# A nanobody against the endoribonuclease YbeY

The surface of bacterial YbeY covered by this nanobody combined exposed hydrophobic side chains with charged ones, spread over strands, helices and loops. All structures and effects described here came from computed models and their interface scores, not from experiments.

Target sequence: MPIHLTNRQRRFPIDMARLRARAEACLKHLGIDHATLSVLLVNDRAMRRLNRDFRGINRPTDVLSFPMFEGSPAVVAATVAGVAEAHAELGDVVISVETAHRQAAALGIPEDGELALLLAHGTLHLLGYDHETGPAGAARMAAEEGRLLTALGLTHPGLIARADG

Starting nanobody: QVQLQESGGGLVQPGGSLRLSCTASESLSKMHYIGWYRQISGKERELVARIRIILESIDYSDSVKGRFTITRDNTKNTVYLQMNSLKRGDTAVYYCNALRGRKRGTESIWGQGTQVTVSS

The predicted pose of the binder on its target:
Amino acid sequence: MPIHLTNRQRRFPIDMARLRARAEACLKHLGIDHATLSVLLVNDRAMRRLNRDFRGINRPTDVLSFPMFEGSPAVVAATVAGVAEAHAELGDVVISVETAHRQAAALGIPEDGELALLLAHGTLHLLGYDHETGPAGAARMAAEEGRLLTALGLTHPGLIARADG
Amino acid sequence: QVQLQESGGGLVQPGGSLRLSCTASESLSKMHYIGWYRQISGKERELVARIRIILESIDYSDSVKGRFTITRDNTKNTVYLQMNSLKRGDTAVYYCNALRGRKRGTESIWGQGTQVTVSS
């Protein structure tokens, strides 16, 4: 399963091998280890531009996802299962390392754990999970986020669980 | 609604060249990906060349590397596929394809296709 991991920020050192291994573990846990995933690490300036251009919001955010497949999680899962590896490109997950650093510091957790969480969260969005479609969608995504964090050996709360309070 | 307008297909002899154009009705800077797929008769549609706008990189299929070049002109919202050293196996319908964002998600947009025929 090819993970295309690109680091375009230089402010913070990143354990790229560990992040790649965690991305691979996410796909394996989700049963789609034949699929490919692109992950791009950026600074806040680049993230702000992407968020403005694609979401209409002129400020940085922690993670953005650009899926290749559309639909509910069930529809996307069926589609991904039915395609050969060369066609099973999930899309792109873009993470602001500067925002991840601030979030990790505020919560007192390791930065690499925060990056893994943002990666897991972004990957679920590529698979059609969406916490903004109502309480059922949020609960479904939070449950799967929690399962991914457990599979990665991480004990801190997931991104959706934090937002709920 | 974003539209893609293709041009440049036609009949060419083996070893010849063609240049395909695809003009988007919206800025290329708002695309996630834009590029070209082809469908060879009796086969599934396959990637030929693609610009990953966000990643700032280009993908080529192995069958066209070194012979085809994708470029873009942001001022005209247009991508080009320069096809050199054409072979009979390149005969196909070529489709422009873009993924554009609207909110968080993306939308896949396809052109109508343009026929490229390589025959002596």

Residues are numbered sequentially along each chain, without an antibody numbering scheme. Initially, the nanobody's CDR1 (His32, Tyr33) met target Phe66, Met68 and Asp92. CDR2 reached target Arg8, Ser38, Glu89 and a hydrophobic patch of Leu50, Phe54 and Phe66, while CDR3 lay against target Pro67 and Met68. Every replacement was made in the nanobody, and each design was compared with the baseline, the best sequence up to that point.

## 1. T106M

Thr106 in CDR3 rested against target Pro67. With methionine there, predicted affinity was essentially unchanged. The longer side chain also reached target Phe66, but the extra contact brought no evident benefit, and the baseline stayed.

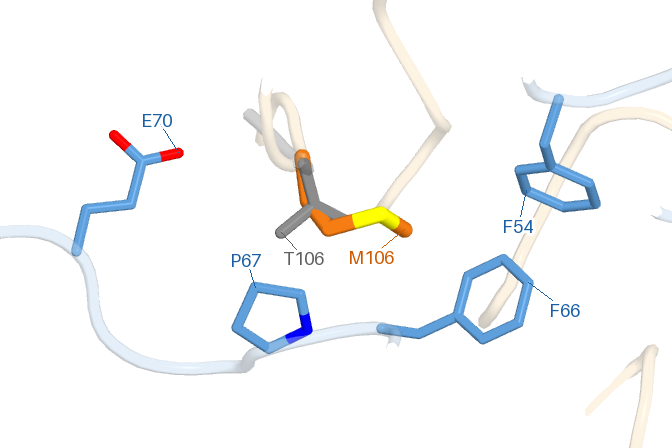
T106M near target Phe66 and Pro67, with the old side chain gray, the new one orange and target residues blue. Only one of the repeated predictions is pictured each time, with dashes for its possible hydrogen bonds; a bond that most other predictions lack is treated as absent in the text.

## 2. H32L, Y33G, R52K and G101I

In CDR1, His32 contacted target Phe66 and Tyr33 target Met68, and both hydrogen-bonded to target Asp92. CDR2's Arg52 bonded to target Ser38 and Glu89, while CDR3's Gly101 grazed target Phe54. The design was predicted to bind far worse and yielded no reliable pose. Disrupting several polar contacts together may have been too costly.

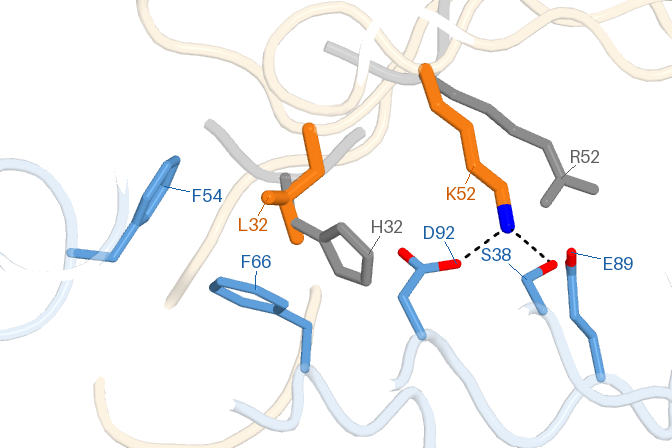
R52K and H32L with target Ser38, Phe54, Phe66, Glu89 and Asp92.

## 3. Y33W and R104L

Tyr33 contacted target Met68 and Asp92, whereas Arg104 in CDR3 had no lasting partner. These replacements were predicted to impair binding, and the model could not place the nanobody with confidence. Tryptophan is bulkier and lacks tyrosine's hydroxyl, so it may have fitted poorly, though R104L could also have contributed.

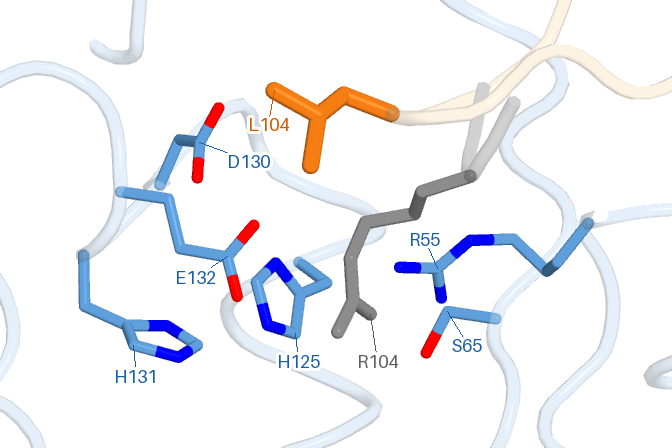
R104L with target Arg55, His125, Asp130 and Glu132.

## 4. Y33R and I54L

Tyr33 was replaced along with CDR2's Ile54, which nestled against target Leu50, Phe54 and Phe66 and made a backbone hydrogen bond to target Arg8. Predicted affinity decreased, with no dependable pose. Leucine branches differently from isoleucine and might have suited the patch less well, but its effect could not be separated from arginine's.

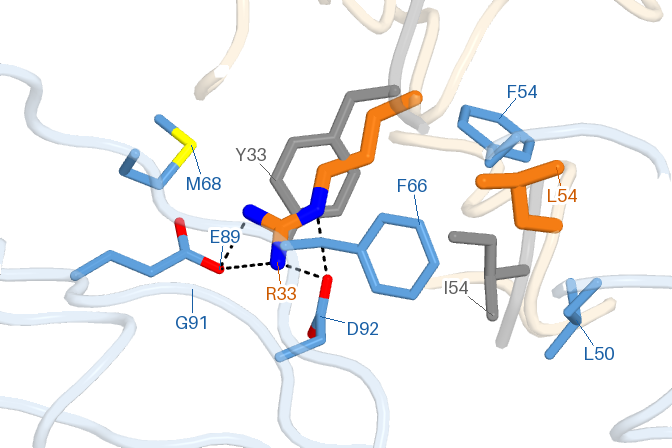
I54L and Y33R with target Leu50, Phe54, Phe66, Met68 and Asp92.

## 5. M31Y, R50Y, L55Y and K103I

In CDR2, Arg50 formed a salt bridge with target Glu89, and Leu55 lay against target Ser38, Leu40 and Asp92, its backbone bonded to target Arg8. Met31 in CDR1 brushed target Phe54, as did Lys103 in CDR3, which also skimmed target Arg55. The design was expected to be a much weaker binder. Its placement was uncertain, leaving the lost salt bridge and crowding at nanobody position 55 as possible causes.

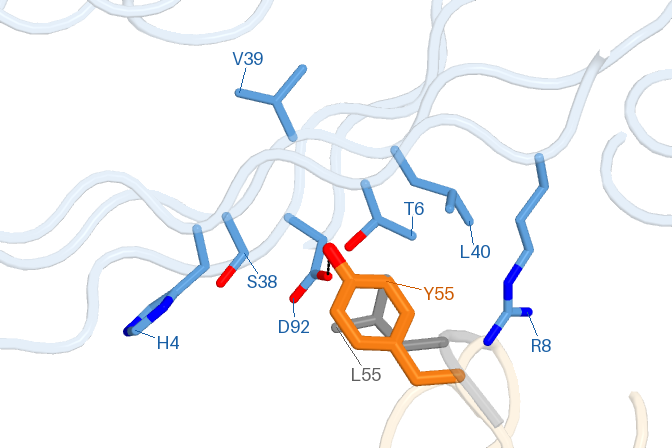
L55Y with target Arg8, Ser38, Leu40 and Asp92.

## 6. S29Y

Ser29 in CDR1 made only glancing contact with target Asp53 and Phe54. Tyrosine was inferior by the score and gave no trustworthy pose. This lone replacement suggested that the rim had little room for a large ring here, or that the loop's shape depended on serine.

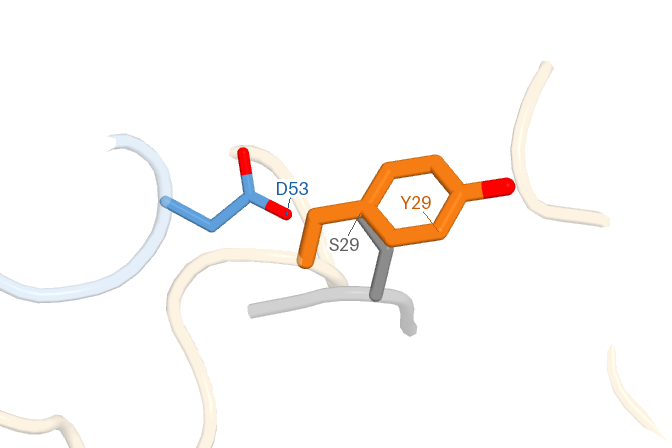
S29Y beside target Asp53.

## 7. L28I, H32L, Y33G and L55I

Leu28 in CDR1 had no regular partner, His32 and Tyr33 hydrogen-bonded to target Asp92, and Leu55 contacted target Arg8, Ser38, Leu40 and Asp92. The design was predicted to bind about as well as the baseline, which was kept. Leu32 met target Phe54 and Phe66, Gly33 made no lasting contact, and Ile55 lost only target Leu40.

The CDR1 hydrogen bonds therefore appeared dispensable. Because design 2 shared H32L and Y33G, suspicion there shifted toward R52K or G101I.

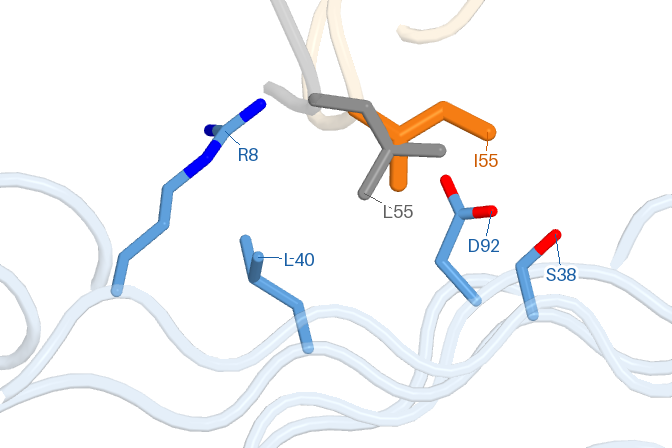
L55I with target Arg8, Ser38, Leu40 and Asp92.

## 8. E107Y

Glu107 in CDR3 just reached target Glu70. Tyrosine left predicted affinity about level and was not adopted. Its contact was equally faint, suggesting that the two acids had been too loosely associated for repulsion to matter.

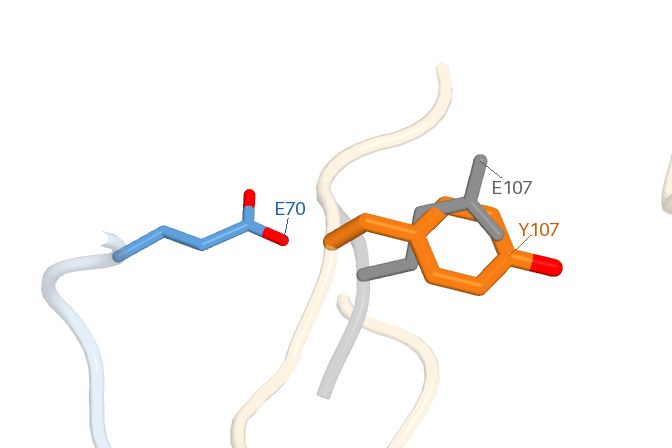
E107Y beside target Glu70.

## 9. R104S and S108N

Neither Arg104 nor Ser108 in CDR3 touched the target consistently. The design was comparable by the score, so the baseline remained. Ser104 found no partner and Asn108 only brushed target Glu70, as might be expected of peripheral positions.

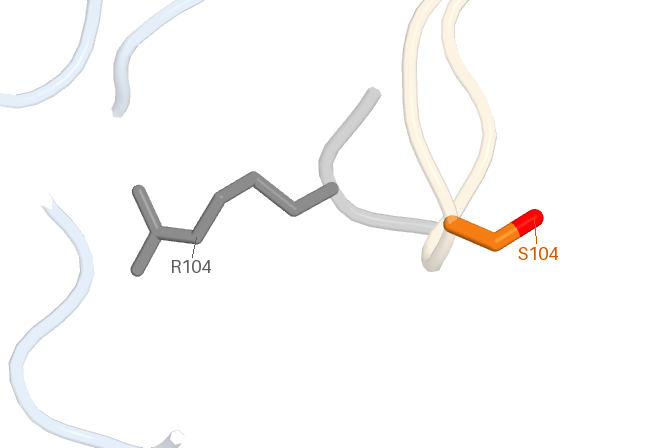
R104S, with the old binder laid onto the new pose and no target residue close enough to draw.

## 10. H32E and R104N

His32 lay against target Phe66 and hydrogen-bonded to target Asp92, while Arg104 was unengaged. This pair was predicted to bind worse, and no convincing pose emerged. Since serine had been tolerated at position 104, the likelier cause was Glu32, which would bring negative charge near target Asp92 and a hydrophobic ring.

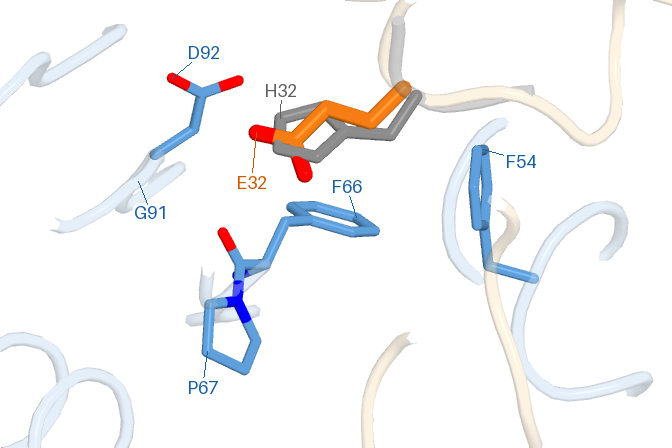
H32E with target Phe54, Phe66, Pro67 and Asp92.

## 11. R102L and G105R

In CDR3, Arg102 grazed target Phe54 and Gly105 grazed target Pro67. Predicted affinity increased, and this design became the baseline. Leu102 settled against target Phe54, Arg55 and Phe66, whereas Arg105 had no consistent partner. Nanobody Lys103 gained contact with target His125, and Ser108 a backbone hydrogen bond to target Glu70, although Glu56 lost its salt bridge to target Arg8.

Covering the aromatic patch with leucine plausibly helped, but replacing a flexible glycine could also have reshaped the loop.

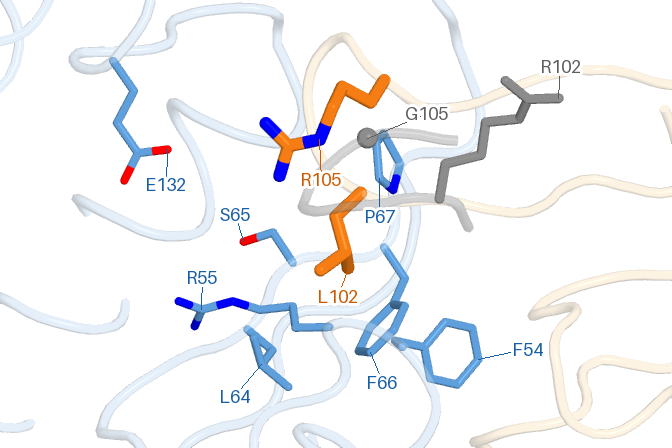
R102L and G105R with target Phe54, Arg55, Phe66 and Pro67, the old binder laid onto the new pose.

## 12. M31L, R52V, G101A and R104Q

Met31 and Gly101 skimmed target Phe54 and Phe66, respectively. Arg52 hydrogen-bonded to target Ser38 and formed salt bridges with target Glu89 and Asp92. Arg104 now contacted target Ser72, Asp130 and Thr133, close to the like-charged target Arg140. The replacements were predicted to impair binding severely, leaving no reliable pose. Valine could make none of Arg52's polar bonds, a plausible cause that echoed design 2, though neither design isolated it.

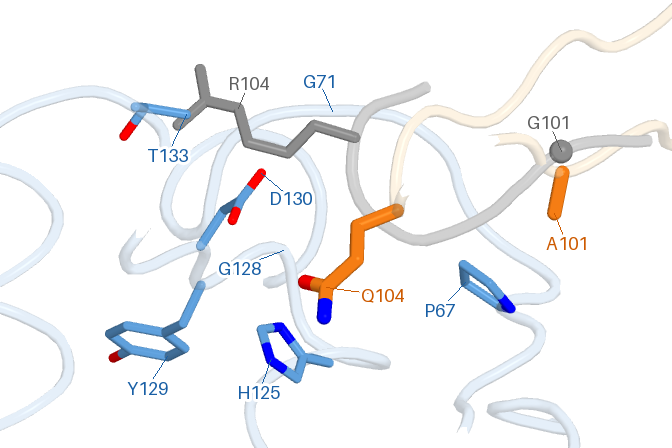
R104Q and G101A with target Pro67, His125, Asp130 and Thr133, the variant laid onto the earlier design's pose.

## 13. H32F and Y33R

In this baseline, His32 contacted target Phe54 and Phe66 and hydrogen-bonded to the backbone of target Pro67, while Tyr33 leaned on target Met68. Predicted binding hardly changed, and neither replacement was retained.

Phe32 kept both aromatic contacts, and Arg33 added salt bridges to target Glu89 and Asp92. However, nanobody Arg52 lost its bridge to Asp92, and Leu102 left target Phe54 and Arg55 as CDR3 made new contacts elsewhere. Gains and losses may have cancelled, with the two arginines competing for one acid.

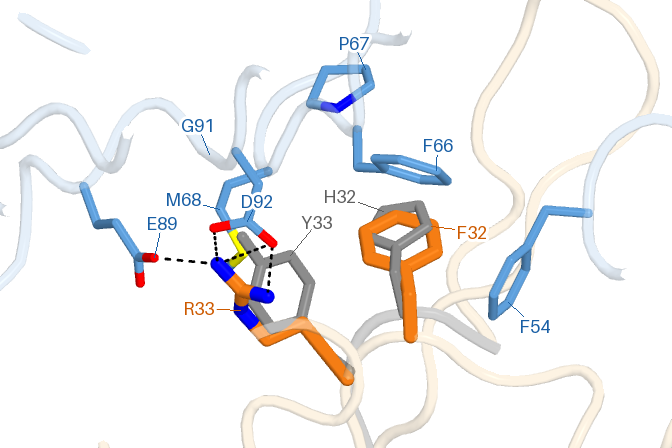
H32F and Y33R with target Phe54, Phe66, Met68, Glu89 and Asp92.

## 14. I54T and S57L

Ile54 sat against target Leu50, Phe54 and Phe66, with its backbone bonded to target Arg8; nearby Ser57 had no steady partner. The design was expected to be a weaker binder. Thr54 still touched the patch but exchanged the Arg8 bond for one to target Asp92, and Leu57 remained unengaged. The smaller, polar threonine may have covered the patch less effectively in this setting.

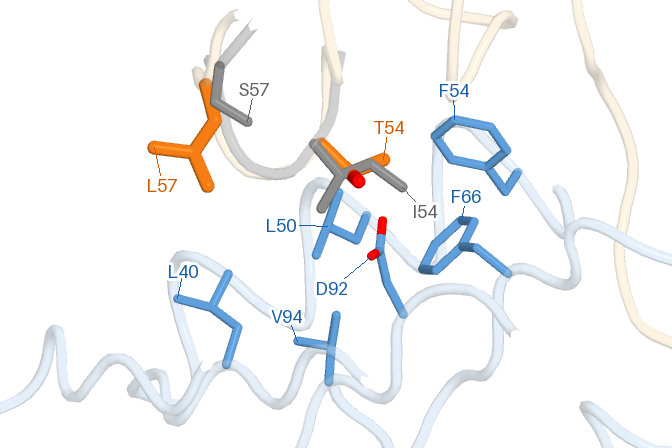
I54T and S57L with target Leu50, Phe54, Phe66 and Asp92.

## 15. I54T and R104G

The same replacement of Ile54 was paired with one at Arg104, which contacted target Ser72, Asp130 and Thr133. The result was inferior by the score. The pose shifted: Thr54 retained only target Leu50 and Phe54, Gly104 had no stable contact, and nanobody His32 traded target Phe54 for Asp92. Thinner coverage of the patch, a looser CDR3 or both could have been responsible.

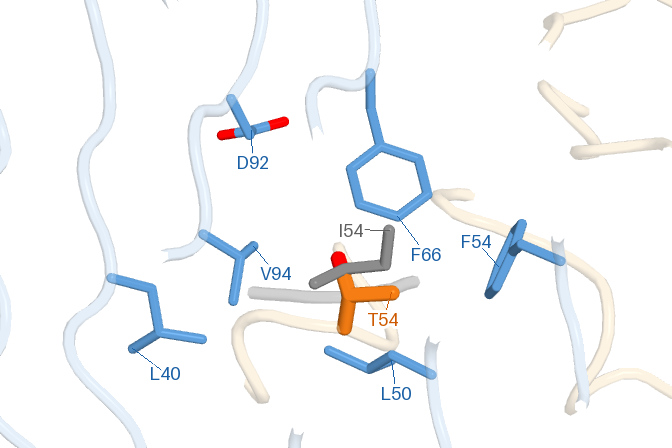
I54T with target Leu50, Phe54, Phe66 and Asp92.

## 16. Y33S

Tyr33 rested against target Met68. Serine alone was predicted to improve binding and was carried into the baseline. It kept the Met68 contact, while nanobody Lys103 gained a backbone-to-backbone hydrogen bond with target Ser65, and Thr106 met target Pro67. Removing the ring may have let CDR3 settle closer, although smallness had brought no net gain when Gly33 accompanied other replacements in design 7.

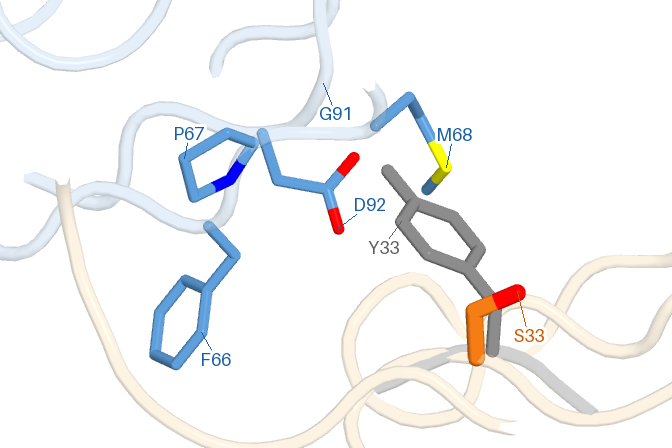
Y33S with target Phe66, Pro67, Met68 and Asp92.

## 17. H32F, I54T, G101L and L102K

All four original residues touched target Phe54 and Phe66, Gly101 only lightly. Ile54 also reached target Leu50 and Arg8, and Leu102 target Arg55 and Leu64. The design was predicted to bind better and became the baseline.

Leu101 took over contact with target Phe54, Arg55 and Phe66, while Lys102 had no lasting partner. Phe32 spanned target Phe54, Phe66 and Pro67, and Thr54 touched Phe66 and hydrogen-bonded to target Asp92. Nanobody Arg104 gained target His125 and Glu132, while Ser33 and Lys103 lost contacts. Phe32 and Leu101 may have covered the patch well enough to accommodate threonine, but no single replacement could be credited.

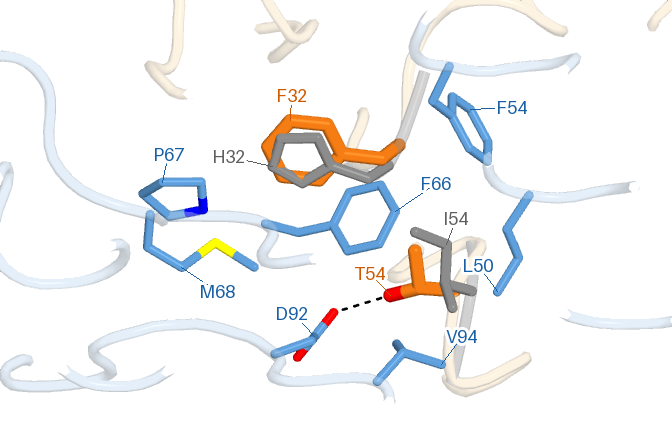
I54T and H32F with target Phe54, Phe66, Pro67 and Asp92.

## What the predictions favored against YbeY

Design 17 was the best overall, with a confidently modelled interface and far stronger predicted binding than the start. It differed from the starting nanobody by H32F, Y33S, I54T, G101L, R102K and G105R.

Final nanobody: QVQLQESGGGLVQPGGSLRLSCTASESLSKMFSIGWYRQISGKERELVARIRITLESIDYSDSVKGRFTITRDNTKNTVYLQMNSLKRGDTAVYYCNALRLKKRRTESIWGQGTQVTVSS

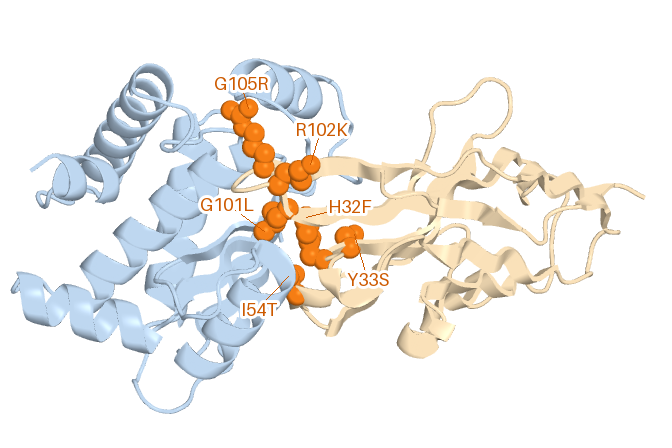
The final complex, with the target pale blue, the binder pale orange and side chains that differ from the start as orange spheres.

The predictions favored hydrophobic cover for target Phe54 and Phe66, supplied by nanobody Phe32 and a leucine at position 101 or 102. Beside this patch, nanobody Arg52 engaged target Ser38, Glu89 and Asp92, and Leu55 lay against the strands with its backbone bonded to target Arg8. Serine was preferred to tyrosine at nanobody position 33. In CDR3, Leu99 covered target Met68, Thr106 met target Pro67, Arg104 formed a salt bridge with target Glu132, and Arg105 bonded to the backbone of target Gly128.

The clearest thing to avoid was tyrosine at nanobody position 29. Evidence from combined replacements also argued against losing Arg52, placing an acid at 32, putting bulky aromatics at 33 or 55, or shrinking Ile54 without additional hydrophobic cover nearby.